Designing a minibinder against a Tubby C 2 family protein

The target is a Tubby C 2 family protein from Eubacteriales, or possibly one domain of it: MKYLIKAGKLYQIDNGRPGIKLACLKTPYYPIKKAILSPDGRIKLYADIKSCQGGEVSGERIYVLSDPLNQTVLSGIPIYSDNLSLLSGMSVNQIRLTMEHRLFDLFMRSTREYCIMDENSWVAVRLVHCTEGGWSVEADPVFSPFILMGLFIFCRYLDKENEFITD

The starting binder: DALRLIHLASKAFEKFRKGEISISELKDDLRFDGFTSKKSVRKFLKKQPKGKAALKEFDEIVKEHPGVDWDNLLKD

This is the structural model for those sequences.
Amino acid sequence: MKYLIKAGKLYQIDNGRPGIKLACLKTPYYPIKKAILSPDGRIKLYADIKSCQGGEVSGERIYVLSDPLNQTVLSGIPIYSDNLSLLSGMSVNQIRLTMEHRLFDLFMRSTREYCIMDENSWVAVRLVHCTEGGWSVEADPVFSPFILMGLFIFCRYLDKENEFITD
Amino acid sequence: DALRLIHLASKAFEKFRKGEISISELKDDLRFDGFTSKKSVRKFLKKQPKGKAALKEFDEIVKEHPGVDWDNLLKD
């Protein structure tokens, strides 16, 4: 299925044309936490970056997508490169994703292209940042629009973390 | 977190001025960070002790692109 994320809204693409709006991103004043809303304005999911530390071990970051009852729907652990100082380029380019019973891997192929692969190494979701603005998304039907918006947010988190680290 | 956001904004402005990203891509990035307008970007950067250089760079970008509606970044 094909989608477009533009101006904080997710649209279904039907027969090559933009269709109905299926989800919205709420981005209050420069915070990490984001809200994902249905078209009628109900909050469906929150996306956030949390610390894995339980007070005893310092600071791993985990990307979390949760429902309004604070139950985790999707989580992602960014995977750091062992060679992040040897070459120019991205030092964190992978997220290990967990959704209920399944594992996926999100890969940053470039600053404009992300792929989510299932456990058989099939591409389940592809996101591309268009130079004219917006993100084109192609995904297996099992992924809801709200999950896809969450995956988009995780791509943005990863990109920004990589930008901060490599500078 | 404010220092992180200043750093990321500066990098986005630099990429834009180098031609590595388009004006549409810059707007997407500012929008994602929660900025709704030129006013909101300027308000954030003016508030920050280390925001001066980024603010100067942003103001130059706005001046160089008068055809862009900087008063409403939510509008495409």

All structures and changes in binding described here come from computation, not from measurement.

Q: What do the swaps D1S, I21F and G34F do to the starting binder? All sit in loops: Asp1 has no lasting contact, Ile21 grazes target Arg112, and Gly34 brushes target Thr27 and Tyr30.

A: Predicted affinity falls sharply, so the starting binder remains the baseline. The design cannot be placed reliably on the target, leaving its contacts unknown. A phenylalanine ring may be too bulky where glycine lies so near the target.

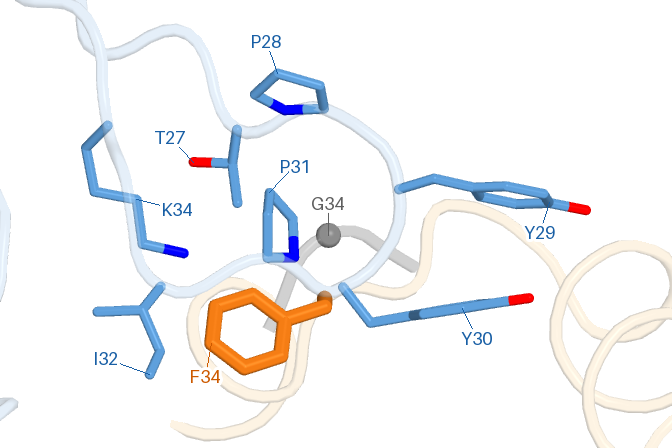
G34F laid onto the baseline pose near target Thr27 and Tyr30, with the old side chain gray, the new one orange and target residues blue. Only one of the repeated predictions is pictured each time, with dashes for its possible hydrogen bonds; the discussion ignores those that don't recur across predictions.

Q: How does a design with I21A, S24R and D76V fare? Ile21 skims target Arg112, Ser24 in helix 2 hydrogen-bonds to the backbone of target Glu132, and the terminal Asp76 forms a salt bridge with target Lys6.

A: It is expected to reduce affinity greatly, and no dependable pose emerges. Valine cannot keep the salt bridge and arginine may crowd the serine's site, so either could contribute.

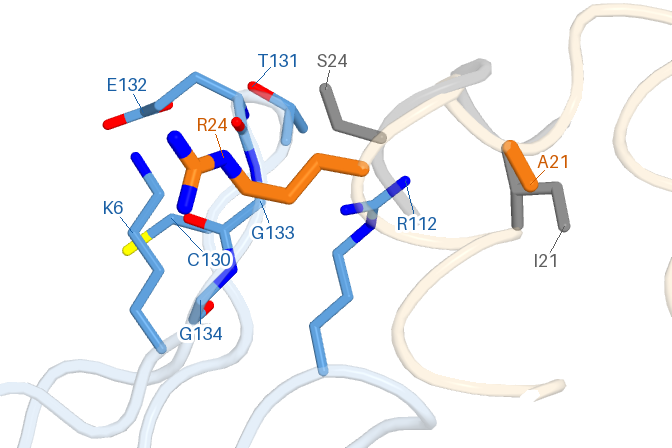
S24R and I21A overlaid on the baseline pose, with target Arg112 and Glu132.

Q: What about H7F, D29E and L74K? His7 in helix 1 rests on target Phe164 and hydrogen-bonds to Asp167. Binder Asp29 in helix 2 pairs with target Arg156 and Lys160, while loop residue Leu74 just reaches target Ala7.

A: Predicted affinity falls steeply. Without a trustworthy model of the complex, the loss cannot be traced to any one swap.

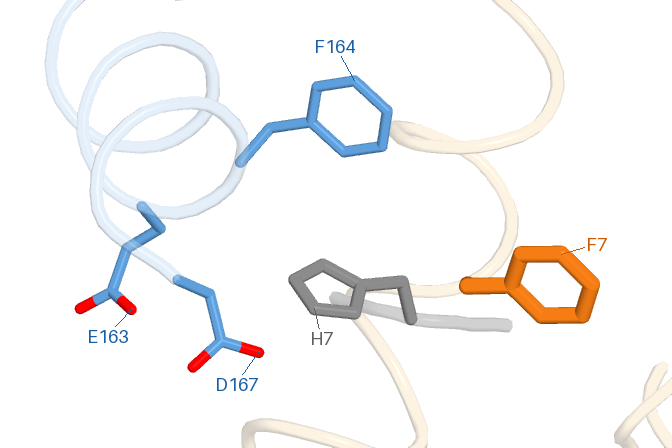
H7F set on the baseline pose beside target Glu163, Phe164 and Asp167.

Q: What follows from H7K, D33Q and D76W? His7 touches target Phe164 and Asp167, Asp33 in helix 2 forms a salt bridge with target Lys160, and Asp76 pairs with target Lys6.

A: A large fall in predicted affinity follows, and the binder's placement becomes uncertain. Both aspartates give way to neutral residues, so lost attraction to the target's lysines is a plausible cause.

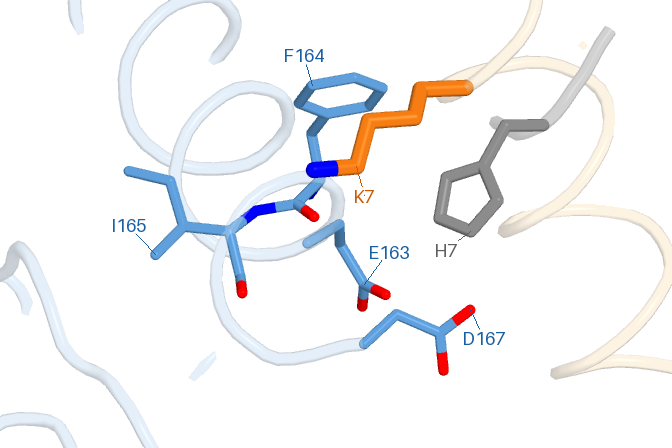
H7K superimposed on the baseline pose near target Phe164 and Asp167.

Q: How do L5Y, K11I and E20P affect binding? In helix 1, Leu5 leans on target Tyr30 and Lys11 pairs with target Glu163 and Asp167. The backbone of loop residue Glu20 hydrogen-bonds to target Arg112.

A: They are expected to reduce affinity severely, and the new contacts are unresolved. Isoleucine removes a positive charge facing acidic residues, and proline restricts the backbone, either of which might matter.

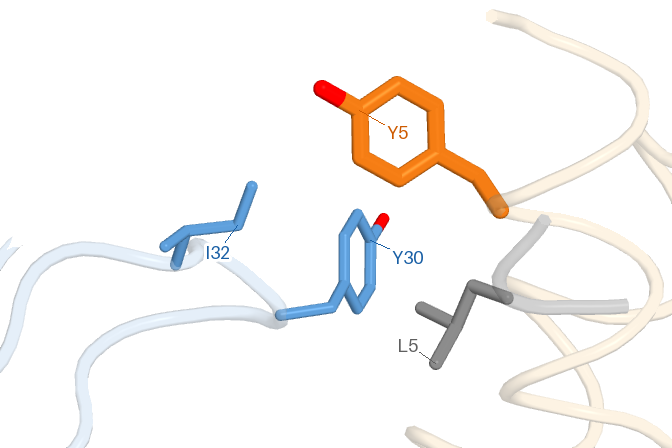
L5Y laid onto the baseline pose with target Tyr30 and Ile32.

Q: What happens with L8K, E25D and D33M? Leu8 in helix 1 lies against target Lys160, which also pairs with binder Asp33. Glu25 in helix 2 bridges to target Arg112 and touches His129 and Thr131.

A: Predicted affinity falls far below the baseline, with no reliable pose. Adding a positive charge and removing a negative one beside target Lys160 probably makes that spot repulsive.

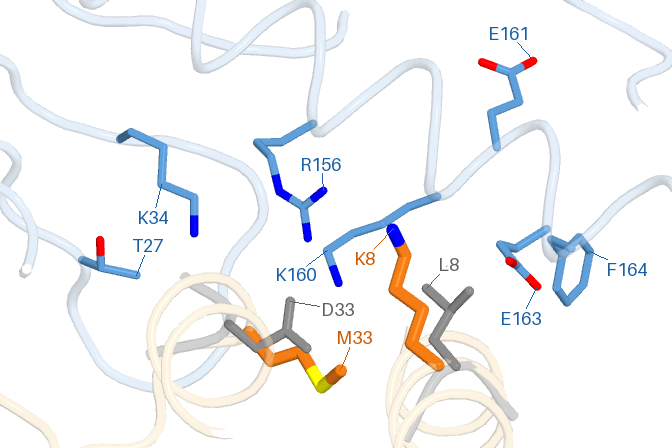
L8K and D33M overlaid on the baseline pose around target Lys34 and Lys160.

Q: Where do E25F, F35K and D76Y lead? Glu25 pairs with target Arg112, loop residue Phe35 rests against target Tyr30, and Asp76 pairs with target Lys6.

A: They lead to much lower predicted affinity and an ill-defined complex. Giving up charge pairing along with an aromatic contact may cost more than the new rings can repay.

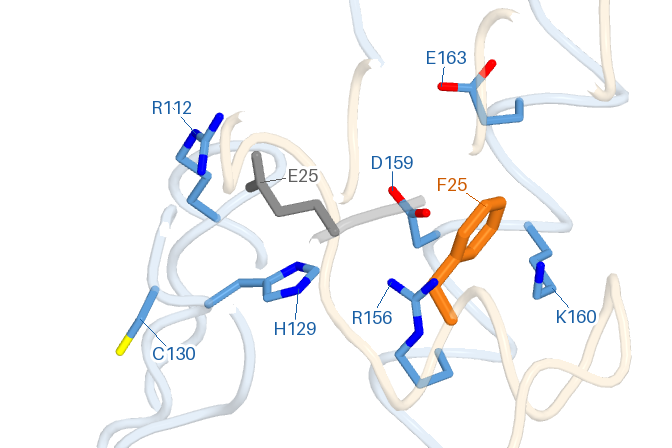
E25F set on the baseline pose near target Arg112, His129 and Arg156.

Q: What is the effect of K11H, G34M and D76T? Lys11 bridges to target Glu163 and Asp167, Gly34 grazes target Thr27 and Tyr30, and Asp76 bridges to target Lys6.

A: The swaps are expected to reduce affinity heavily, and the starting binder is still the baseline. No pose is firm enough to interpret, though lost charges and added bulk at position 34 are both candidate causes.

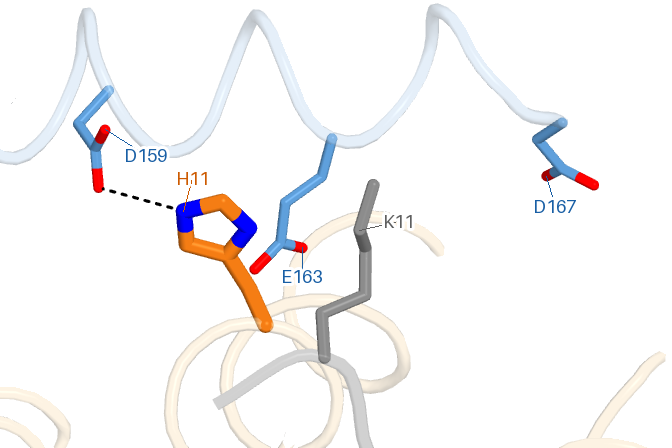
K11H with target Asp159, Glu163 and Asp167.

Q: How does a design with L3E, H7F and R31I compare? Leu3 in helix 1 has no regular partner, His7 meets target Phe164 and Asp167, and Arg31 in helix 2 touches target Ala7.

A: Predicted affinity rises, and all three swaps enter the baseline. Phe7 gives up the hydrogen bond but lies across target Glu163, Phe164 and Asp167. Ile31 keeps the contact with target Ala7, and Glu3 stays free. Binder Leu8 now also reaches target Glu163 and Phe164, while Leu5 and Phe44 leave target Tyr30 and Asp76 loses its salt bridge. Better nonpolar packing may explain the gain, but H7F also appears in an earlier losing design, so the accompanying swaps matter.

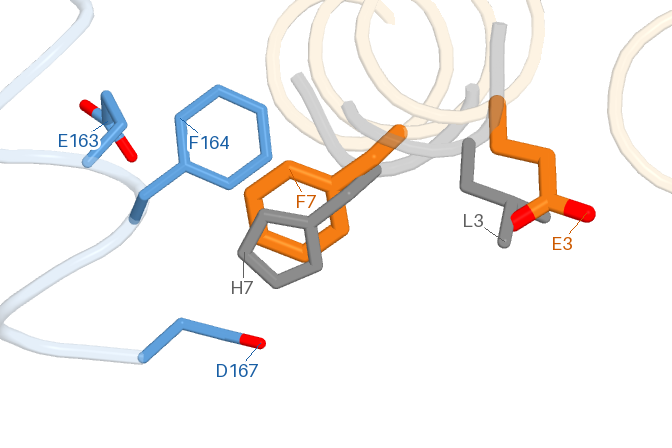
H7F and L3E, with target Glu163, Phe164 and Asp167.

Q: What do I6V, L8D and R42Q bring? Ile6 in helix 1 and Arg42 in helix 3 make no lasting contact, while Leu8 lies against target Lys160, Glu163 and Phe164.

A: They are expected to enhance affinity, and this design becomes the baseline. Asp8 forms a salt bridge with target Lys160, while Val6 and Gln42 stay off the interface. Elsewhere, binder Arg4 pairs with target Glu161, Leu5 meets target Pro31 and Lys11 settles against target Glu163, although Ser24 and Asp28 lose some contact. Charge matching at position 8 is a likely reason, consistent with the poor showing of the Lys8 design, but no design tests it alone.

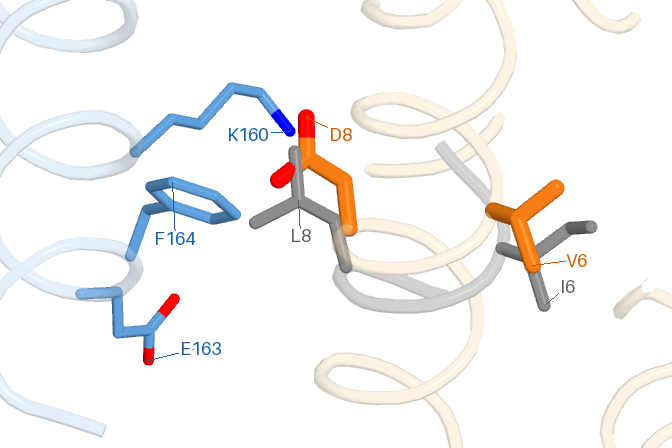
L8D and I6V, with target Lys160, Glu163 and Phe164.

Q: What about D1E and D29R? In the current baseline, Asp1 only brushes target Pro31 and Ile32, and Asp29 forms a salt bridge with target Arg156.

A: Predicted affinity rises greatly, and both swaps carry forward. The longer Glu1 rests on target Pro31 and Ile32. Arg29 forms salt bridges with target Asp159 and Glu163, despite sitting near the positive Arg156. Reaching those acids seems to outweigh the repulsion, though the new packing at position 1 may share the credit.

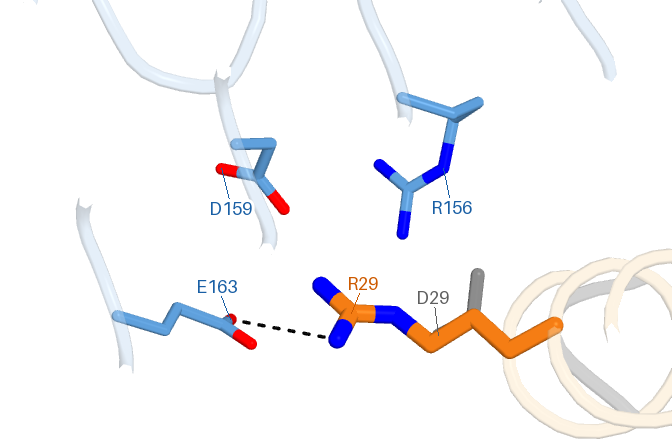
D29R among target Arg156, Asp159 and Glu163.

Q: How do R4L, E20H and G34S fare? Arg4 in helix 1 sits near the like charge of target Arg61, but pairs with target Glu161, hydrogen-bonds to the Lys160 backbone and touches Phe164. Binder Glu20 bonds through its backbone to target Arg112, and Gly34 skims target Thr27 and Tyr30.

A: Predicted affinity falls sharply, so the baseline stands. Leu4 retains only target Phe164, His20 preserves the backbone bond, and Ser34 gains a hydrogen bond to target Thr27. Binder Asp8 now lies near the like-charged target Glu163, and Asp76 loses the baseline's salt bridge to target Lys9. The lost polar contacts of Arg4 plausibly outweigh anything serine adds.

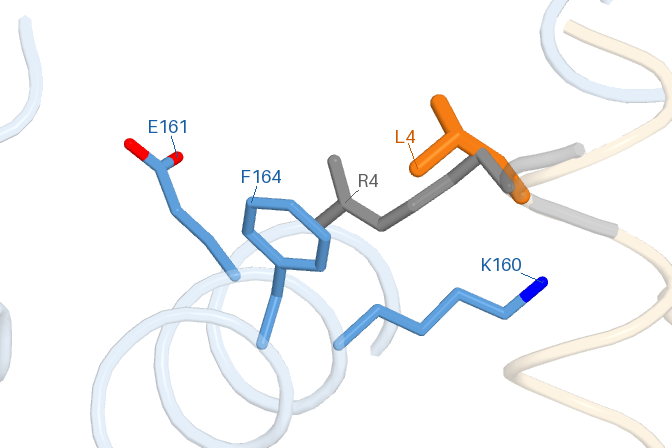
R4L beside target Lys160, Glu161 and Phe164.

Q: What comes of E1D, F7A and D33E? Glu1 rests on target Pro31 and Ile32, Phe7 covers target Glu163, Phe164 and Asp167, and Asp33 pairs with target Lys160.

A: This set is expected to reduce affinity substantially and is dropped. Asp1 hardly reaches target Pro31 and Ala7 has no stable contact, while Glu33 keeps the salt bridge. Binder Arg4 loses its pairing with target Glu161 and Phe32 leaves target Lys160, although Leu74 gains a backbone bond to target Lys9. Reduced packing by the shorter side chains at positions 1 and 7 is the likeliest cause.

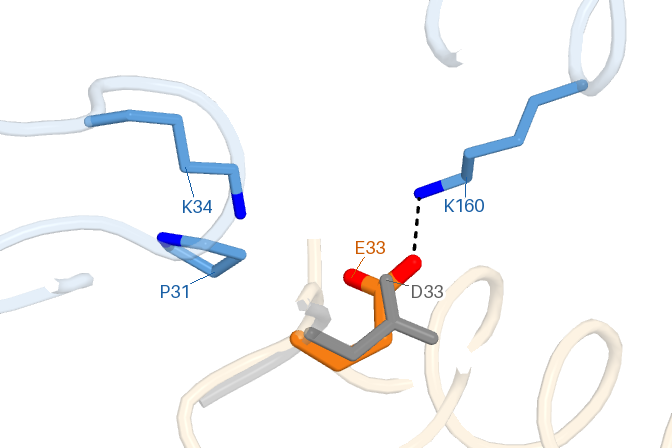
D33E with target Pro31, Lys34 and Lys160.

Q: How does binding respond to E1S, A9L and R29E? Glu1 touches target Pro31 and Ile32, Ala9 in helix 1 has no regular partner, and Arg29 bridges to target Asp159 and Glu163.

A: Predicted affinity falls, though less steeply than in the previous design, and the baseline holds. Ser1 merely grazes target Pro31, Leu9 stays off the interface, and Glu29 pairs with target Arg156 and Lys160. Position 29 evidently finds partners with either charge, so the loss may reflect less useful partners, thinner packing at position 1, or both.

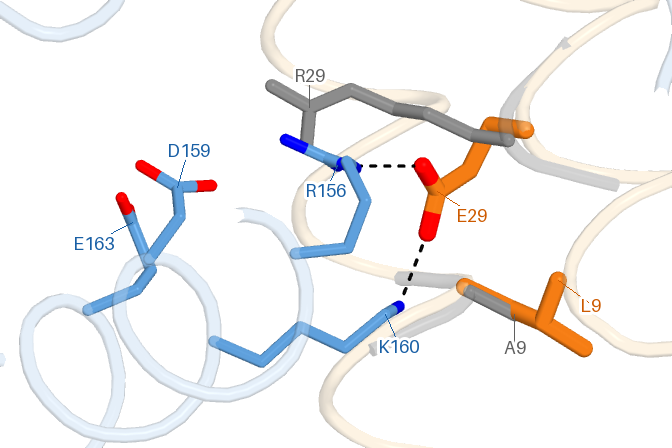
R29E and A9L, with target Arg156, Asp159, Lys160 and Glu163.

Q: What do F7E, I31R and F32R do? Phe7 lies over target Phe164 and nearby acids, and Ile31 touches target Ala7. Phe32 in helix 2 nestles among target Leu25, Lys34, Ile153, Arg156 and Lys160, its backbone hydrogen-bonding to target Thr27 and Lys34.

A: A large fall in affinity is predicted, with no credible pose, and the swaps are discarded. Arginine at position 32 probably suits neither the nonpolar nor the positive residues around it, and Glu7 would face like charges.

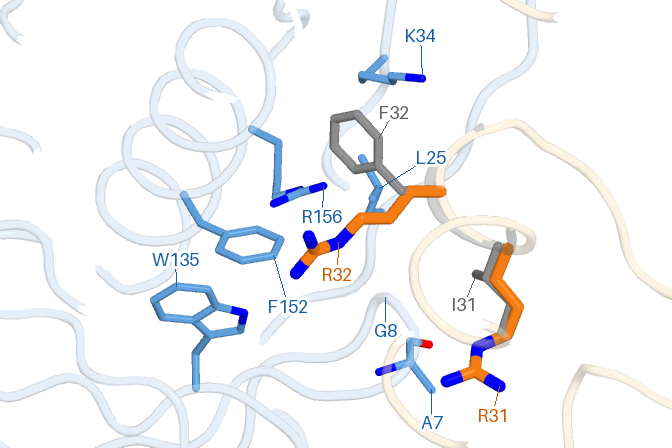
F32R and I31R laid onto the baseline pose near target Ala7, Leu25, Lys34 and Arg156.

Q: What happens with D8Y and G34A? Asp8 forms a salt bridge with target Lys160, and Gly34 lightly touches target Thr27 and Tyr30.

A: The pair is expected to reduce affinity greatly, leaving the baseline unchanged. Tyr8 still touches target Lys160 but trades the salt bridge for a hydrogen bond to its backbone. Ala34 presses on target Thr27, and binder Arg29 loses its bridge to target Asp159. Weaker charge pairing may be responsible. Every design that replaces Gly34 also fares badly, though always alongside other swaps.

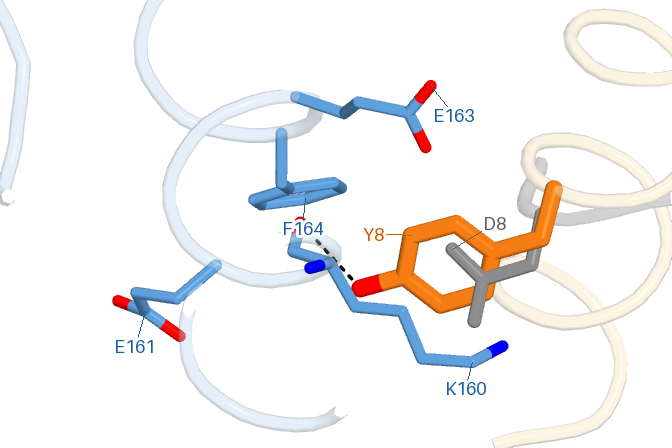
D8Y near target Lys160, Glu161, Glu163 and Phe164.

The best design overall carries D1E, L3E, I6V, H7F, L8D, D29R, R31I and R42Q. Its interface is modelled with confidence, and its predicted affinity is far above that of the starting binder.

Its sequence: EAERLVFDASKAFEKFRKGEISISELKDRLIFDGFTSKKSVQKFLKKQPKGKAALKEFDEIVKEHPGVDWDNLLKD

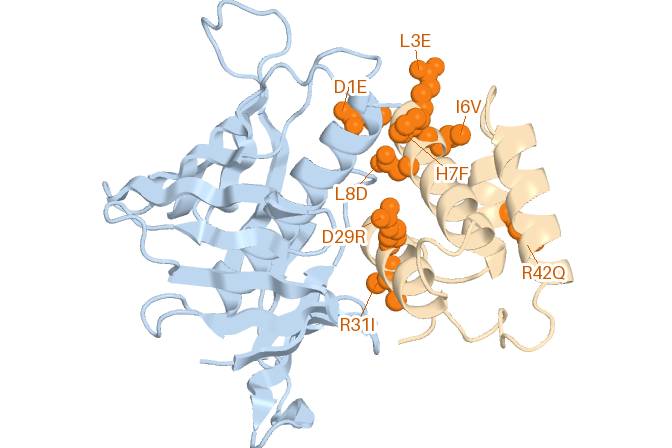
The whole final complex, with the target pale blue, the binder pale orange and side chains that differ from the start as orange spheres.

Against this target, the predictions favor a binder that matches the mixed charges of the target helix running from Arg156 to Phe164. That means acidic residues at binder positions 8 and 33 for target Lys160, arginine at 4 for target Glu161, and arginine at 29 for target Asp159 and Glu163. Binder Lys11, Lys15 and Glu25 extend the pairing to target Asp167, Glu163 and Arg112, respectively.

For packing, they favor phenylalanine at binder position 7 over target Phe164, phenylalanine at 32 against target Leu25 and Ile153, and a side chain at 1 long enough to reach target Pro31 and Ile32, as glutamate does.

They disfavor replacing binder Gly34, putting charges in place of those phenylalanines, and neutralizing residues that form salt bridges, including Asp76. Because every design combines swaps, these preferences are inferences from patterns across designs.